Designing a minibinder against UPF0738 protein A6K24_07015

The target was UPF0738 protein A6K24_07015 from Metabacillus, or possibly one domain of it. Its site spanned several strands, their loops and an adjoining helical region.

Target sequence: MNKRVELTKAMIDNNSLILHPESNSIEMQGLQAKGQMLVDSDQLAFIYILETADEFVYAGLPHTIWTELREAKDKGLKVILQIKEQNLELVELFDELDYLLENIKGNANYGEEMEKKVVELFSLT

Starting binder, 66 residues: MTEEKAVEQVRELLGSDVAIISAKLVGNVLHVEVEKGGKIQSFELMFDPDNEDRPAPHLFGIKESN

Predicted complex (target, then binder):
């Protein structure tokens, strides 16, 4: 099984969007942000790719945090993954997200539910 | 979408030097295995057949290779 970590906790703090993993199963040491994203239509999530020397780690951004993600995107905030008071900036996230949103809007290849959620929660027209 | 183009997208996502163990494009779905740190990760990427310039692939299945 590939390493997947769900970032289910989101809050805006001091001009940053702070994301936390649902569990404490991942450590910050050696973790790097790759600035690349994917879509997970089955789980209604975006995926941000992280990396260590030994593995790729797929950080899930589930639809349950998209309201905060949209607010942070609209305000141009930094996005920070926080694990045990250590911070990692998720660089390029909004640039990658903008590209994915553009491709999903009006595109049946992503599935009807994914398109509807994206349009609704990111206020696309 | 050719298998070669699909493999190039994996390198854009995971790095140009990623160790690709196997790759097979079936329709618009690439079945791929990569190696990192002595571990193999396998997954399926679905590509949008209508956008060949920079497809936004779906990750709709991750299979553990035992």
């Amino acid at each position: 099984m590939n390493k997947r970590v769900e970032l289910t906790k989101a809050m805006i703090d001091n001009n940053s969007l702070i994301l936390h993993p649902e569990s404490n199963s991942i450590e910050m040491q050696g973790l790097q942000a790759k600035g690349q994203m994917l879509v997970d239509s089955d789980q209604l999530a975006f995926i941000y790719i992280l990396e260590t020397a030994d593995e790729f780690v797929y950080a899930g951004l589930p639809h349950t945090i998209w309201t905060e993600l949209r607010e942070a995107k609209d305000k141009g905030l930094k996005v920070i993954l926080q694990i045990k008071e250590q911070n990692l900036e998720l660089v390029e996230l909004f640039d990658e997200l903008d590209y994915l949103l553009e491709n999903i809007k009006g595109n049946a290849n992503y599935g009807e539910e994914m398109e509807k959620k994206v349009v609704e929660l990111f206020s696309l027209t | 979408m050719t298998e070669e183009k699909a493999v190039e997208q994996v390198r854009e996502l995971l790095g140009s030097d990623v160790a690709i163990i196997s790759a097979k494009l079936v329709g618009n779905v690439l079945h791929v295995e990569v190696e990192k740190g002595g571990k193999i990760q396998s997954f399926e990427l679905m590509f949008d057949p209508d956008n060949e310039d920079r497809p936004a692939p779906h990750l709709f299945g991750i299979k553990e290779s035992n």

All structures and binding effects were computed, not measured. Each trial made two replacements in the best binder so far, the working design, and was compared with it.

Trial 1 changed Met46 to Tyr and Phe60 to Met, where the originals only grazed target Asn109 and Asp42, respectively. Computed binding went down sharply. No reliable pose emerged, and such faint contacts did not explain the loss.

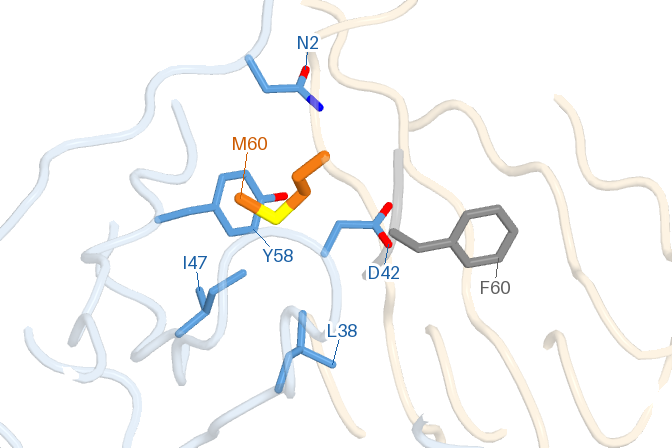
Phe60 to Met, overlaid on the earlier pose, with the old side chain gray, the new orange, and target Asn2, Leu38, Asp42, Ile47 and Tyr58 blue. Only one of the repeated predictions is pictured each time, with dashes for its possible hydrogen bonds; the text counts only contacts that most of the models share.

In trial 2, Leu45 to Lys altered a residue resting on target Leu38, and Asp50 to Gly one brushing target Asn109. The variant ranked far lower. It could not be placed with confidence, perhaps because a charge suited the hydrophobic contact poorly or glycine loosened the loop.

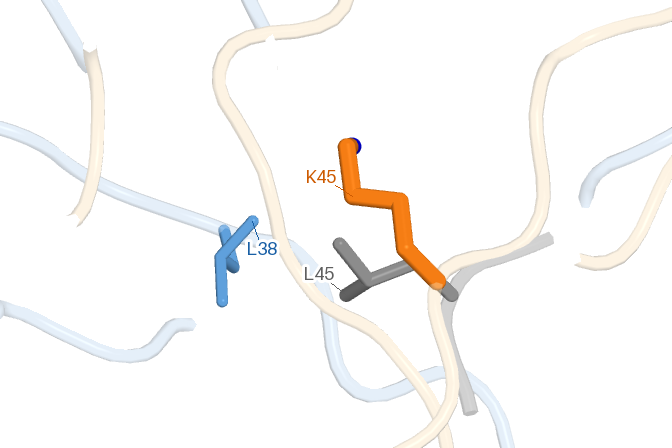
Leu45 to Lys beside target Leu38, overlaid on the earlier pose.

Trial 3 paired Gln41 to Val with Leu59 to Ala. The glutamine had touched target Asn2 and hydrogen-bonded to the Phe56 backbone, while the leucine lay against target Leu38 and paired backbones with Val39. The pair came out behind in the prediction. Alanine kept both contacts, but valine merely skimmed target Tyr58, so the lost hydrogen bond may have mattered.

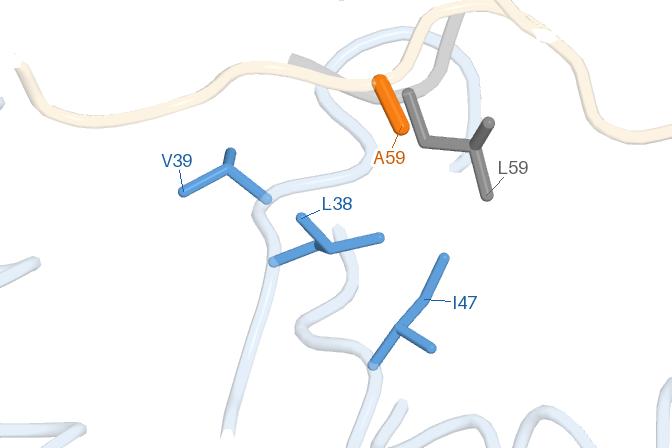
Leu59 to Ala with target Leu38, Val39 and Ile47.

Trial 4 made Lys36 to Tyr and Phe43 to Trp. The lysine had lain along target Ala53 to Phe56 and salt-bridged Glu51; the phenylalanine scarcely reached target Asn2 and Tyr58. Binding was predicted to weaken greatly. There was no dependable pose, with lost charge and added bulk both plausible causes.

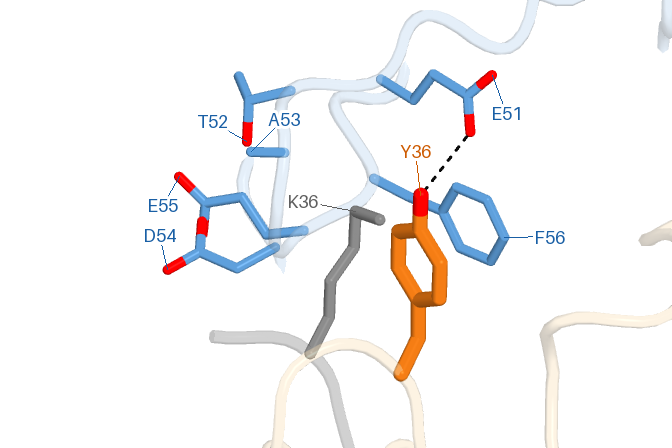
Lys36 to Tyr beside target Glu51 through Phe56.

Trial 5 introduced Leu14 to Tyr and Gly38 to Ser. The helical leucine had touched target Ile49 and Phe56, its backbone bonding to Lys34; the loop glycine had no stable partner. This variant ranked higher and became the working design. Tyrosine kept the packing and added contact and a hydrogen bond with target Tyr58, a likelier source of the gain than serine's light touch on target Asp54.

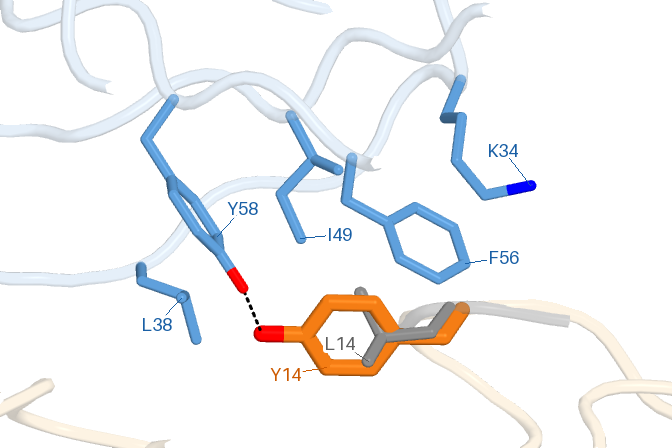
Leu14 to Tyr among target Lys34, Leu38, Ile49, Phe56 and Tyr58.

Trial 6 combined Glu12 to Arg, at a helix position grazing target Gln36, with His58 to Ile, at a strand position against target Tyr110. Computed binding went up substantially, and both were carried forward. Arginine hydrogen-bonded to Gln36, and isoleucine touched target Val39 as well as Tyr110. Longer polar reach and better hydrophobic fit could each have contributed.

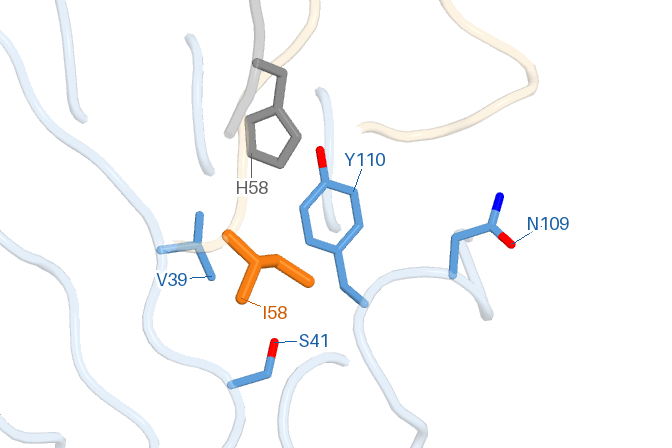
His58 to Ile near target Val39 and Tyr110, with the old binder overlaid on the new pose.

Trial 7 tried Phe43 to Leu and Glu64 to Ile. The phenylalanine had brushed target Tyr58, and the glutamate touched target Met1 near the like-charged Glu55. The design ranked lower. Isoleucine contacted target Met1 through Lys3 and removed the charge repulsion, while leucine still brushed Tyr58, so the local contacts offered no clear explanation.

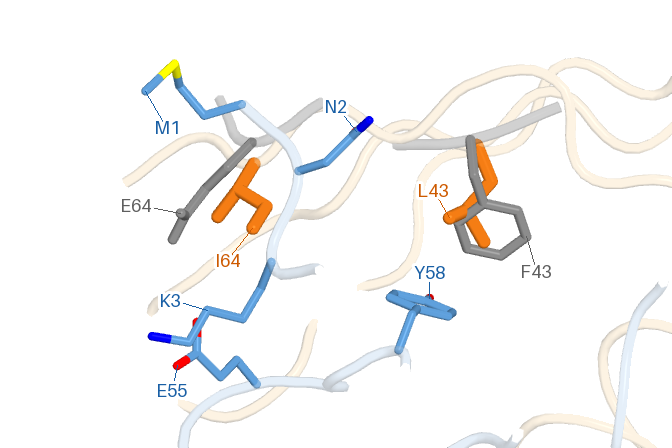
Glu64 to Ile and Phe43 to Leu with target Met1, Asn2, Lys3, Glu55 and Tyr58.

Trial 8 repeated Glu64 to Ile alongside Val18 to Ile, in a loop touching target Phe56. These were predicted to weaken binding. Binder Ile64 met target Lys3 and binder Ile18 stayed on Phe56, but binder Val34 left that ring, possibly through crowding.

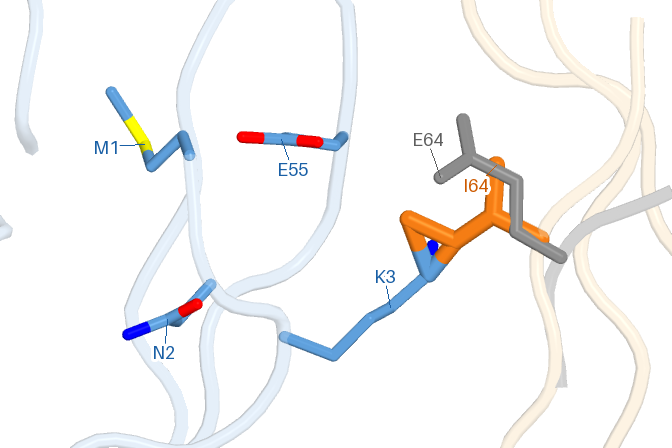
Glu64 to Ile near target Met1, Asn2, Lys3 and Glu55.

Trial 9 made Gln41 to Glu, at a residue against target Glu55 and Phe56, and Phe60 to Ile, at one without a lasting contact. Computed binding was essentially unchanged, and neither was kept. Glutamate preserved the bond to the Phe56 backbone and salt-bridged target Lys3, perhaps offset by packing lost at binder Val34 and Lys36.

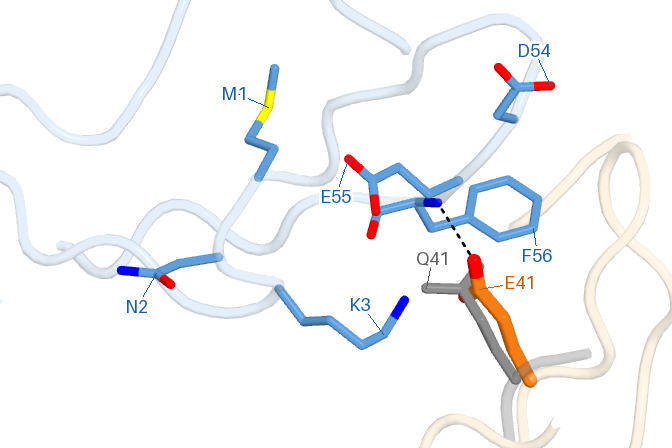
Gln41 to Glu with target Lys3, Glu55 and Phe56.

Trial 10 put Gln41 to Glu together with Glu64 to Ile, altering two neighbours of target Glu55. The combination came out behind in the prediction. This time the new glutamate bonded to target Asn2 without the Lys3 bridge, and isoleucine lay on target Asn2 and Tyr58. Binder Val34 and Lys36 again lost packing, which may have contributed.

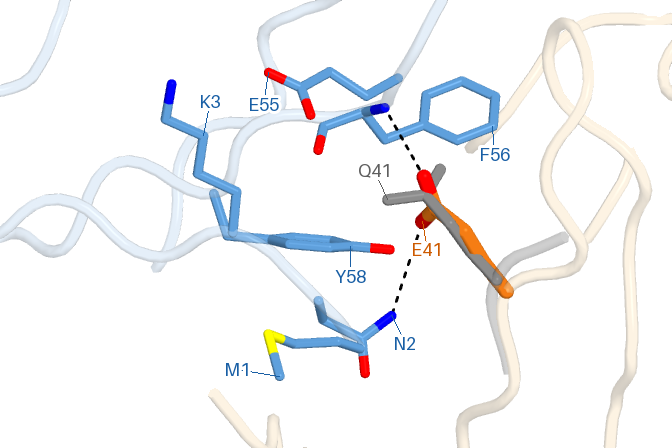
Gln41 to Glu with target Asn2, Lys3, Glu55 and Phe56.

Trial 11 joined Phe60 to Ile, at the unengaged position, with Glu64 to Ile, beside target Met1. It ranked about level, so the working design stayed. Binder Ile60 reached target Asn109 and Tyr110, and binder Ile64 met target Asn2 and Tyr58. Hydrogen bonds lost to target Tyr99 and Asn103 may have cancelled those gains.

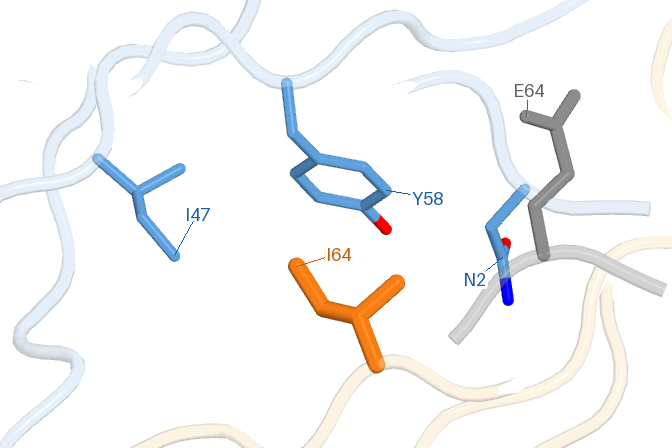
Glu64 to Ile near target Asn2, Ile47 and Tyr58, with the old binder overlaid on the new pose.

In trial 12, Lys39 to Arg changed a salt-bridge partner of target Glu55, and Glu64 to Leu the residue on target Met1. Computed binding went down. Arginine kept the bridge and leucine found target Asn2 and Tyr58, but the binder shifted and lost bonds to target Tyr99 and Asn103, a possible cost.

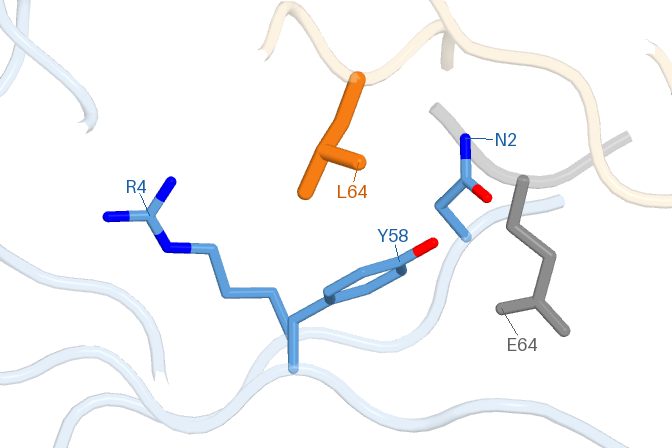
Glu64 to Leu near target Asn2, Arg4 and Tyr58, with the old binder overlaid on the new pose.

Trial 13 made Asp48 to Glu and Ile58 to Val. The loop aspartate had hydrogen-bonded to target Asn107 and Asn109; the isoleucine lay against target Val39 and Tyr110. The variant ranked lower. Valine kept both partners, but binder residues 48 and 50 lost their bonds to Asn109, suggesting that the longer acid fitted less well.

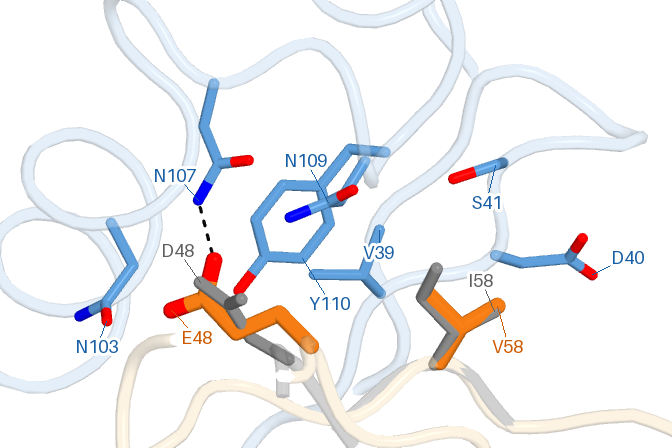
Asp48 to Glu and Ile58 to Val with target Val39, Asn107, Asn109 and Tyr110.

Trial 14 brought Arg12 to Gln and Pro57 to Leu. The arginine had bonded to target Gln36, while the loop proline touched target Leu38 and paired backbones with Val39. The design came out far behind in the prediction. Glutamine lost the hydrogen bond, and leucine traded the proline's partners for target Tyr110, probably loosening the hold on that target strand.

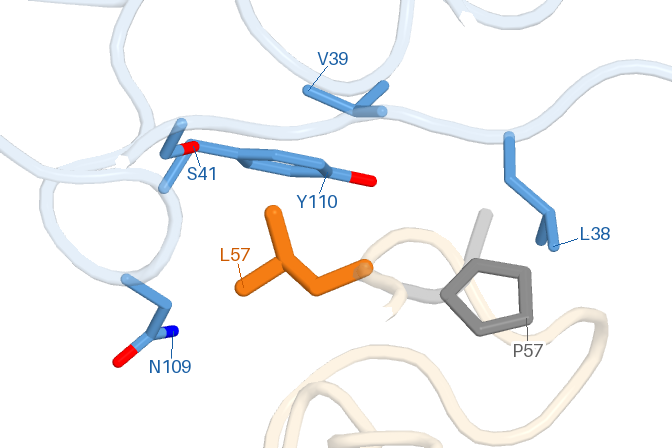
Pro57 to Leu with target Leu38, Val39 and Tyr110.

Trial 15 tested Leu13 to Asn and Leu59 to Pro. The first leucine had covered target Leu38 and Ile49; the second touched target Leu38, Ile47 and Tyr58 and bonded to Val39. Binding was predicted to weaken severely. Both new residues still met Leu38, and asparagine bonded to target Gln36, but the other contacts vanished. Reduced hydrophobic cover and proline's missing backbone NH were likely causes.

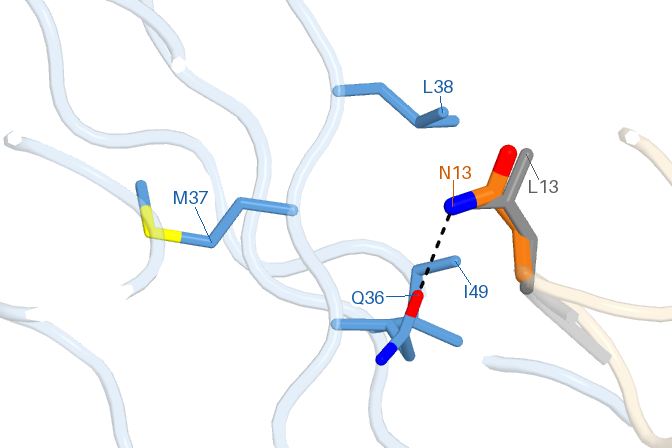
Leu13 to Asn with target Gln36, Met37, Leu38 and Ile49.

Trial 16 changed Pro57 to Arg and Leu59 to Gln, both previously against target Leu38 and bonded to Val39. Computed binding went down steeply. Arginine salt-bridged target Asp42 and bonded to Ser41 and Asn109, while glutamine hardly engaged. The polar gains apparently could not replace the hydrophobic packing.

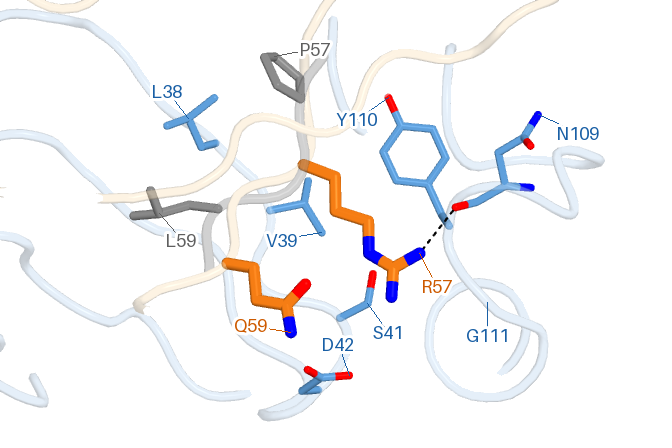
Pro57 to Arg and Leu59 to Gln with target Leu38, Val39, Ser41, Asp42, Asn109 and Tyr110.

Trial 17 made Lys36 to Leu, at the bridge to target Glu51, and Ile58 to Arg, against target Val39 and Tyr110. It ranked far lower. Leucine kept the packing without the bridge, and arginine lost Val39; either mismatch could have been responsible.

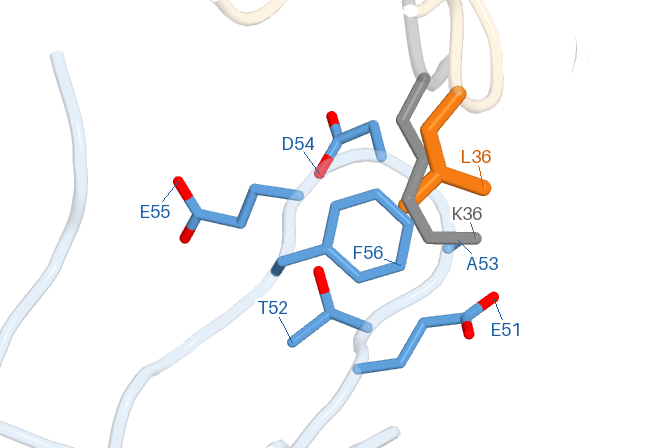
Lys36 to Leu beside target Glu51 through Phe56.

The best design came from trial 6 and ranked far higher than the start, with a confidently predicted interface. It carried Glu12 to Arg, Leu14 to Tyr, Gly38 to Ser and His58 to Ile.

Final sequence: MTEEKAVEQVRRLYGSDVAIISAKLVGNVLHVEVEKGSKIQSFELMFDPDNEDRPAPILFGIKESN

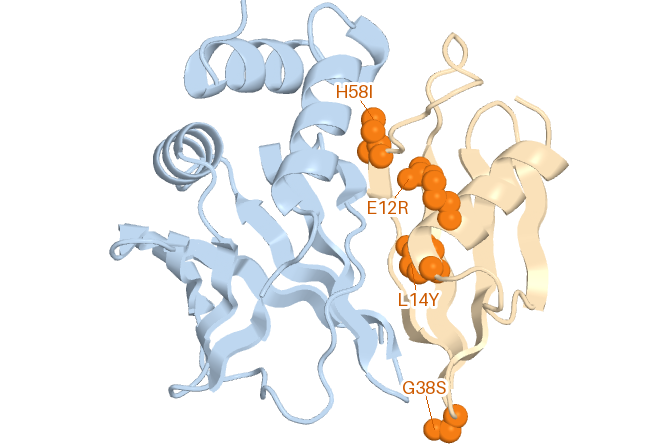
The final complex, with the target pale blue, the binder pale orange and side chains differing from the start as orange spheres.

Although paired replacements left individual credit uncertain, the predictions favored hydrophobic binder residues at 13, 45, 57, 58 and 59 over target Leu38, Val39 and their neighbours, with backbone pairing to Val39 intact. Around that core, they favored a hydrogen-bonding aromatic at binder 14 for target Tyr58, arginine at 12 for target Gln36, a positive charge at 36 for target Glu51, a polar side chain at 41 for the target Phe56 backbone, and a short acid at 48 for target Asn107 and Asn109. They disfavored polar or charged replacements in the core and proline at binder 59, and no variant with a hydrophobic residue at binder 64 came out ahead.